# Reading mutations in a minibinder against an archaeal DUF91 protein

The surface this binder covers is a mixed one: an N-terminal helix, a few strands with their loops, and a helical stretch from later in the chain. It belongs to a DUF91 domain-containing protein from Archaea, and the binder is a helical miniprotein of 85 residues.

Target sequence: MPFNLLLANHLHHGTSFNESGVSVSIKPGRDETFLFFHLDSDENRQQFNQYLGIANTGEPICDLLIYYFKHTHNEPEKAICLVELKGRDVSHGVKQLLNTYNIFNTKLAGARLFQNVKWGAVIINHSKSPTPKNTKRLLTPLGDKGLKCGIMRKGLETFIRSLK

Starting binder: MKLSPEAKRNYRKLLDYAEEALKKGDLTSARRLLSGILLALEEYAEDPEEWKKIQNKVLKELYGYKKGKHSSIISYLRKVVDGNE

Computed backbone of the complex, before any changes:
Amino acid sequence: MPFNLLLANHLHHGTSFNESGVSVSIKPGRDETFLFFHLDSDENRQQFNQYLGIANTGEPICDLLIYYFKHTHNEPEKAICLVELKGRDVSHGVKQLLNTYNIFNTKLAGARLFQNVKWGAVIINHSKSPTPKNTKRLLTPLGDKGLKCGIMRKGLETFIRSLK
Amino acid sequence: MKLSPEAKRNYRKLLDYAEEALKKGDLTSARRLLSGILLALEEYAEDPEEWKKIQNKVLKELYGYKKGKHSSIISYLRKVVDGNE
Repeated sequence: MPFNLLLANHLHHGTSFNESGVSVSIKPGRDETFLFFHLDSDENRQQFNQYLGIANTGEPICDLLIYYFKHTHNEPEKAICLVELKGRDVSHGVKQLLNTYNIFNTKLAGARLFQNVKWGAVIINHSKSPTPKNTKRLLTPLGDKGLKCGIMRKGLETFIRSLK
Repeated sequence: MKLSPEAKRNYRKLLDYAEEALKKGDLTSARRLLSGILLALEEYAEDPEEWKKIQNKVLKELYGYKKGKHSSIISYLRKVVDGNE
């Protein structure tokens, strides 16, 4: 029953999310849905841990899981994007994203909703400066797992739409 | 579709939340929650291809800006969850 528990206990209202002055906002288009799940909230950590069978409440997890689907004819296009805000420490953000991916992939690999899903992982930072090349290479462990990765300030919805 | 007693309780709770949002006039929350329920029930579909066609029809109604359809969609999903559809 993992997805219904995620809906009941972690669904964020709306498609705008802000933490510590860093924000994301998505305006859904026609025939598409973005479900925001706030994974790393104090109110939800105990339920999240019970849902995933984690005994350790200190597990590094990312801020947000976005489940995307767009209805086309008979088969919806599905994507999951893991999102970490406040990504000034890219190395720590990558650890959070990777651990979150491993947990969900371990628990949900057999579920129909996670079949034929494209995975992304994004670090949102508010810097207007270009991301240094050495910093981008810190994303390699996520790419090795098959996730499409990025560091960005804007354009999260375009990135998620490109995962299909 | 056949849901366990636990799954029935959870989906009934989610449908109650969607109905509460609708009564408050929060159509955005109701729509997003109903869309999520429609997607999630795919896990229990005996014929996933038939269920995907139903999803598509219901989602078109949900996003077609017809306010009255939210109540009928909730009623339909209650029947599906209870095993009467």

All structures and binding outcomes here are computed, not measured. Every mutation is in the binder, and each design is compared with the reference, the best design so far.

## K52E

Problem: Is K52E a gain or a loss for predicted binding?

Solution: Seemingly neither. K52, on binder helix 3, forms a salt bridge with target E75, and glutamate turns that into a meeting of like charges. The cost is negligible, which suggests the bridge contributes little. The reference stays.

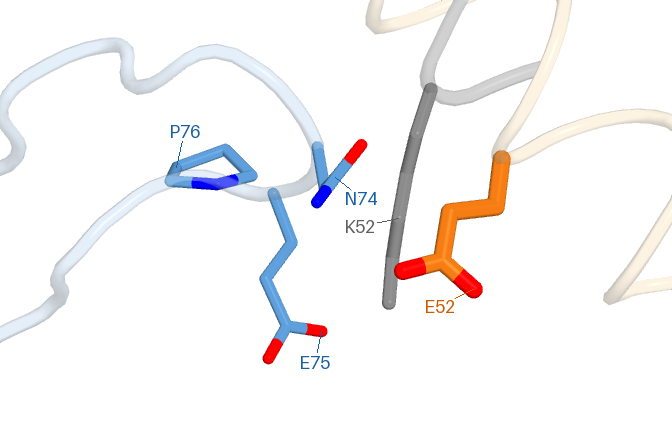
K52E near target N74, E75 and P76, with the old side chain gray, the new one orange and target residues blue. These views use one predicted model apiece and draw its polar contacts as dashes; the description keeps to bonds found in a majority of the models.

## E43I and Y63Q

Problem: Do E43I and Y63Q together compromise predicted binding?

Solution: Yes, and the complex can no longer be modelled with confidence. In the reference, E43 on helix 2 hydrogen-bonds to the backbone of target R112 and L113, while Y63 on helix 3 bonds to target T33. Isoleucine's side chain cannot make such bonds, but this pair does not tell us which mutation is responsible.

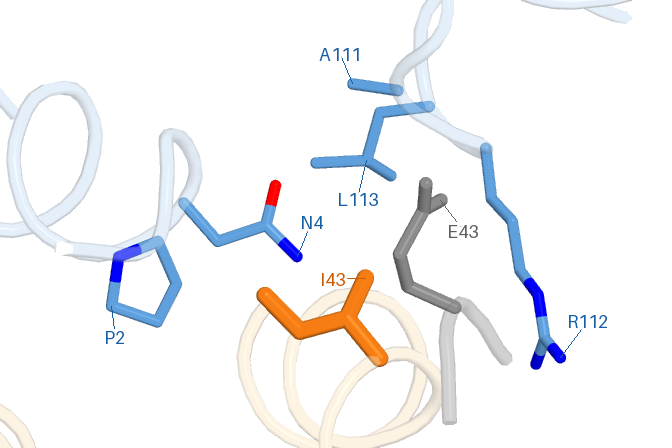
E43I with target P2, N4, A111, R112 and L113.

## E49R and N56D

Problem: Are E49R and N56D favourable or unfavourable for predicted binding?

Solution: Together they look neutral. On helix 3, E49 sits near the like-charged target E75, but its arginine replacement finds no lasting partner. Position 56 only grazes target H71, before and after. Both seem peripheral, and neither mutation is kept.

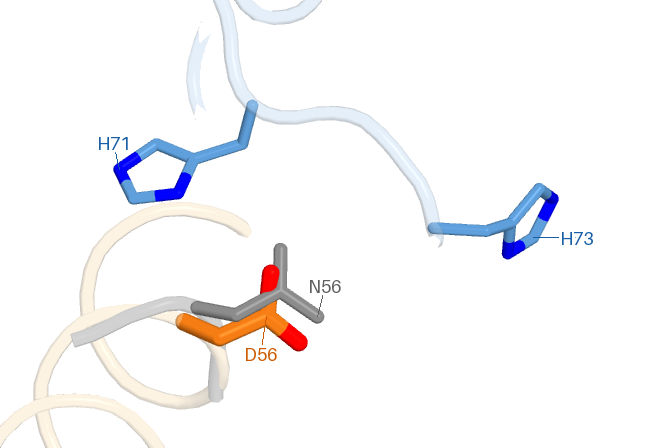
N56D with target H71 and H73.

## E43Q

Problem: How does E43Q affect modelled recognition of the target?

Solution: Recognition suffers, with no reliable placement for the binder. Glutamine has nearly glutamate's shape and can still hydrogen-bond, but it lacks the charge. A carboxylate accepts bonds from backbone NH groups especially well, which may be what the target needs at R112 and L113.

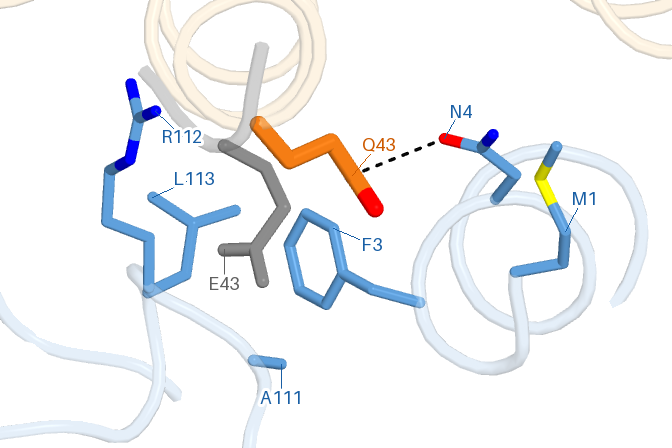
E43Q with target M1, F3, N4, A111, R112 and L113.

## E43K

Problem: Would you call E43K a gain or a loss?

Solution: A predicted loss, again without a trustworthy binding mode. Lysine donates hydrogen bonds where glutamate accepts them, and it would bring positive charge toward target R112. Like isoleucine and glutamine, it lacks the carboxylate, the likeliest common cause.

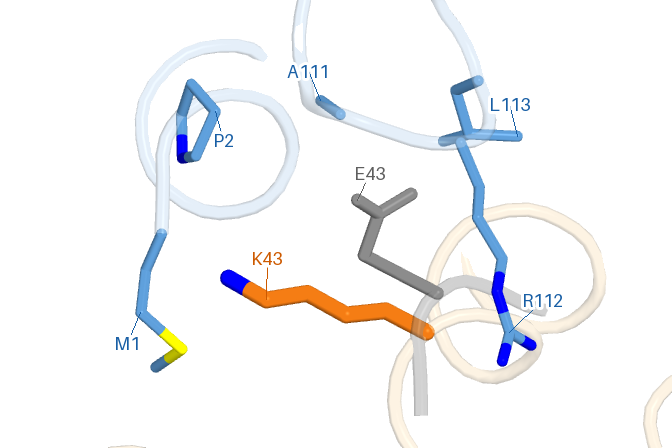
E43K with target M1, P2, A111, R112 and L113.

## L59V

Problem: Does L59V compromise binding relative to the reference?

Solution: No, the predictions match. L59 on helix 3 lies against target F69 and H71, and the shorter valine reaches only H71. The F69 contact appears dispensable, though new packing by binder E42 and E43 may compensate. Leucine stays.

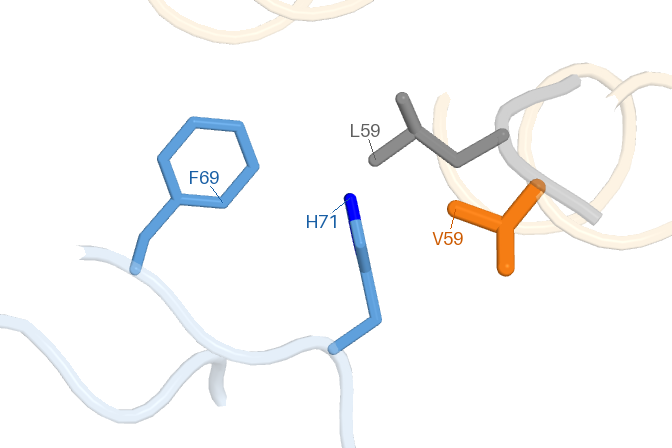
L59V with target F69 and H71.

## L14F and E43K

Problem: Is L14F combined with E43K favourable or unfavourable?

Solution: Unfavourable in the prediction, which leaves the binder's position uncertain. L14 on helix 1 normally rests on target L7 and A8. Since E43K alone has the same effect, we learn little about whether phenylalanine fits there.

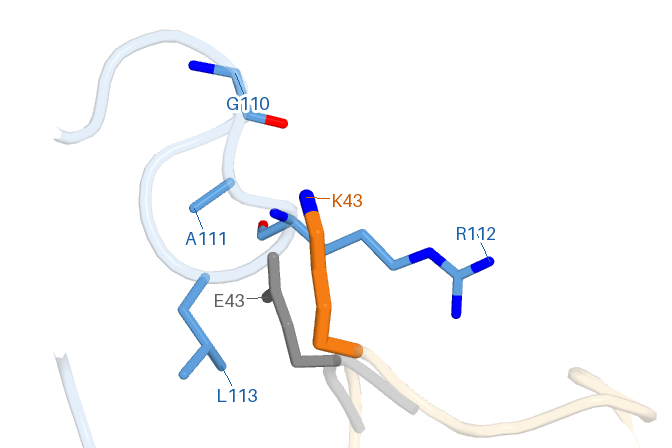
E43K, with the variant laid onto the earlier design's pose, beside target G110, A111, R112 and L113.

## S35G

Problem: What does S35G do to modelled recognition?

Solution: Recognition improves, and this design becomes the reference. S35 on helix 2 presses against target F69, whereas glycine hardly touches it, and binder L39 also loses contact with target Y67. These contacts do not explain the gain. Removing the side chain may let the helix settle more comfortably against the strands.

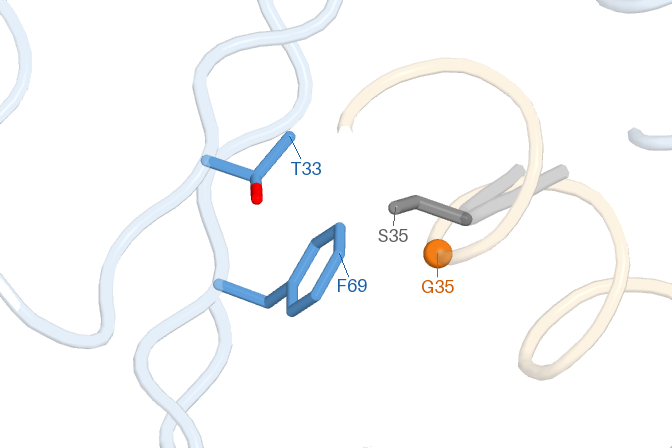
S35G with target T33 and F69.

## Y44D

Problem: Is Y44D a gain or a loss, in your view?

Solution: A large predicted gain. Y44 on helix 2 merely brushes target M1 and N4, while aspartate hydrogen-bonds to N4. Binder N10 now also bonds to N4 and packs against N4 and L5. A small polar group probably lets the target's first helix nestle closer than a bulky ring does, outweighing lost contacts with target T33, N74 and R112. Y44D joins S35G in the reference.

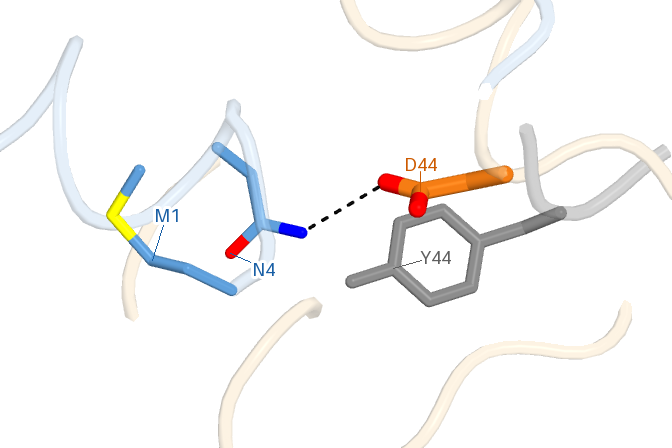
Y44D with target M1 and N4.

## K52Y

Problem: Does K52Y compromise predicted binding?

Solution: No, it matches the reference, which stays. K52 by now only skims target H73 and N74, and tyrosine reaches E75 with a hydrogen bond. A bond at an exposed edge competes with water, which may be why it adds so little.

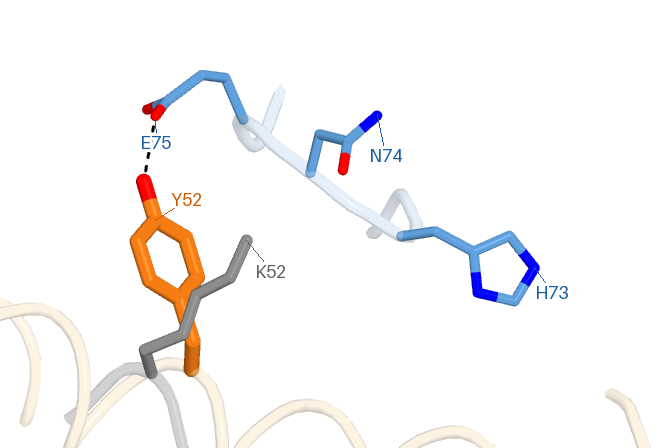
K52Y with target H73, N74 and E75.

## Y63R

Problem: Is Y63R expected to be favourable or unfavourable?

Solution: Unfavourable. Y63 packs against target H71 and makes a backbone hydrogen bond with target R30. Arginine gives up both, gaining a salt bridge to target D31 while approaching the positive R30. That repulsion and the lost ring packing plausibly outweigh the bridge.

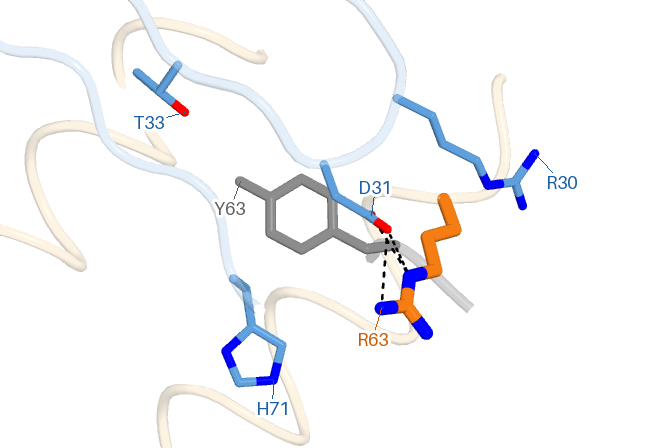
Y63R with target R30, D31, T33 and H71.

## K52E with S35G and Y44D in place

Problem: How does K52E affect modelled recognition in the current reference?

Solution: This time recognition suffers. Lysine's faint contact with target H73 and N74 disappears, and binder Y63 loses its backbone bond to target R30. Such small shifts do not clearly explain the decline, but a mutation that is neutral in one design evidently need not be neutral in another.

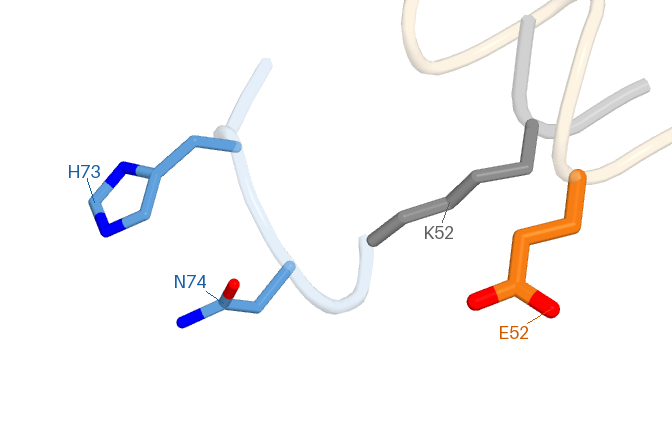
K52E with target H73 and N74.

## A40Y and P48E

Problem: Do A40Y and P48E amount to a gain or a loss?

Solution: A large predicted loss, with no dependable model of the complex. A40 on helix 2 sits against target F3, while P48 on helix 3 has no consistent target contact. Crowding by tyrosine is the natural suspect, although neither mutation is tested alone.

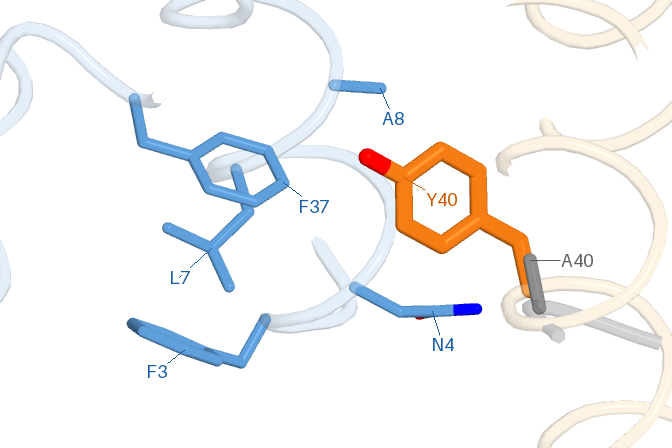
A40Y with target F3, N4, L7, A8 and F37.

## L14I and Y63V

Problem: Do L14I and Y63V compromise predicted binding?

Solution: Yes. Isoleucine keeps leucine's contacts with target L7 and A8. Valine at 63 touches target R30 but loses the backbone bond and the H71 packing, as arginine does. That hints at the missing tyrosine, without clearing L14I.

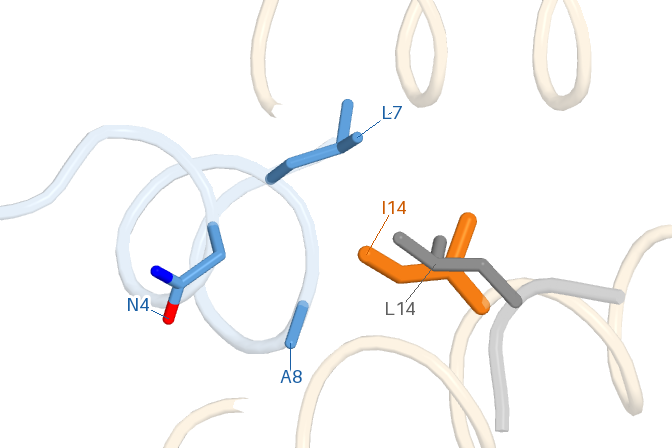
L14I with target N4, L7 and A8.

## L59I and K60D

Problem: Are L59I and K60D favourable or unfavourable?

Solution: Favourable in the prediction, and both enter the reference. On helix 3, isoleucine extends leucine's packing on target H71 to T72, and D60 lightly touches target H73 where lysine had no regular partner. Binder G35 gains a backbone bond to H71, while binder R32 trades a bond to target H12 for packing on T33 and L35. A closer fit along the H71 loop may explain the gain, but neither mutation can take the credit alone.

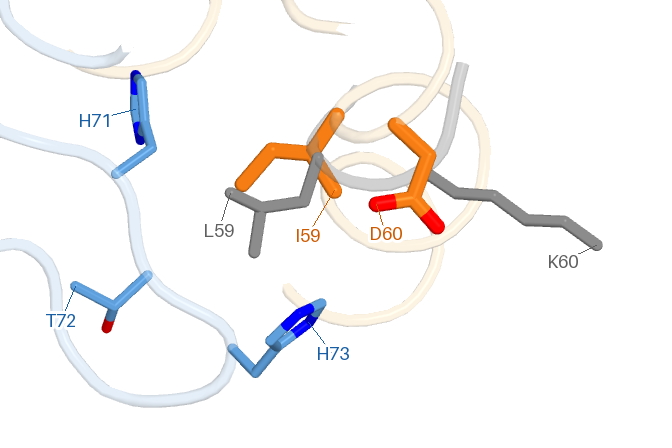
L59I and K60D with target H71, T72 and H73.

## K13Q and Y65V

Problem: What do K13Q and Y65V do to modelled recognition?

Solution: It looks essentially the same, so the reference stands. On helix 1, K13 hydrogen-bonds to target N9, and glutamine bonds to the backbone of target A8 instead. Valine at loop position 65 drops tyrosine's contact with target R30, while binder E42 gains a salt bridge to target R112. These changes may be minor or may cancel.

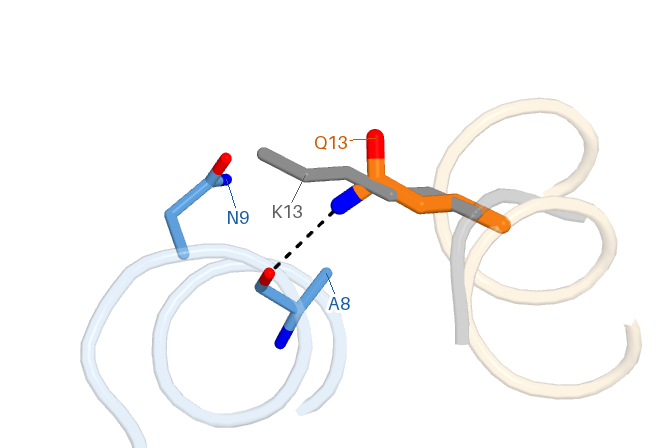
K13Q with target A8 and N9.

## What this target wants from a binder

The best design carries S35G, Y44D, L59I and K60D. Its interface is modelled with confidence, and its predicted binding is far better than the starting binder's.

Final binder: MKLSPEAKRNYRKLLDYAEEALKKGDLTSARRLLGGILLALEEDAEDPEEWKKIQNKVIDELYGYKKGKHSSIISYLRKVVDGNE

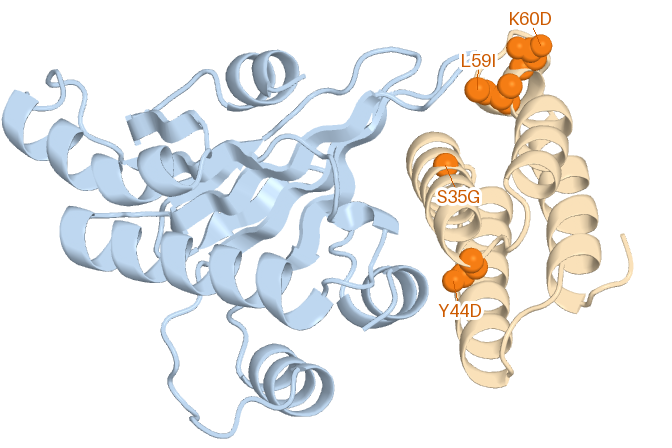
The final complex, with the target pale blue, the binder pale orange and the side chains that differ from the start as orange spheres.

The predictions favor building around binder helix 2. They want glutamate at 43, bonding to the backbone of target F3, R112 and L113, and aspartate at 44, sharing target N4 with binder N10. Glycine is preferred to serine at 35. Binder L39, never mutated here, lies among target F3, Y67, F69, K78 and L113, and a small residue at 40 probably suits the close approach to F3.

On either side, the favored design keeps L14 against target L7 and A8, pairs I59 with D60 along the target's H71 loop, and lays the ring of Y63 on H71.

The predictions argue against removing the carboxylate at 43, putting arginine at 63, or using glutamate at 52 once S35G and Y44D are present. They also disfavor the pairs A40Y with P48E and L14I with Y63V. A new polar contact at the rim, such as tyrosine at 52 provides, is expected to add little.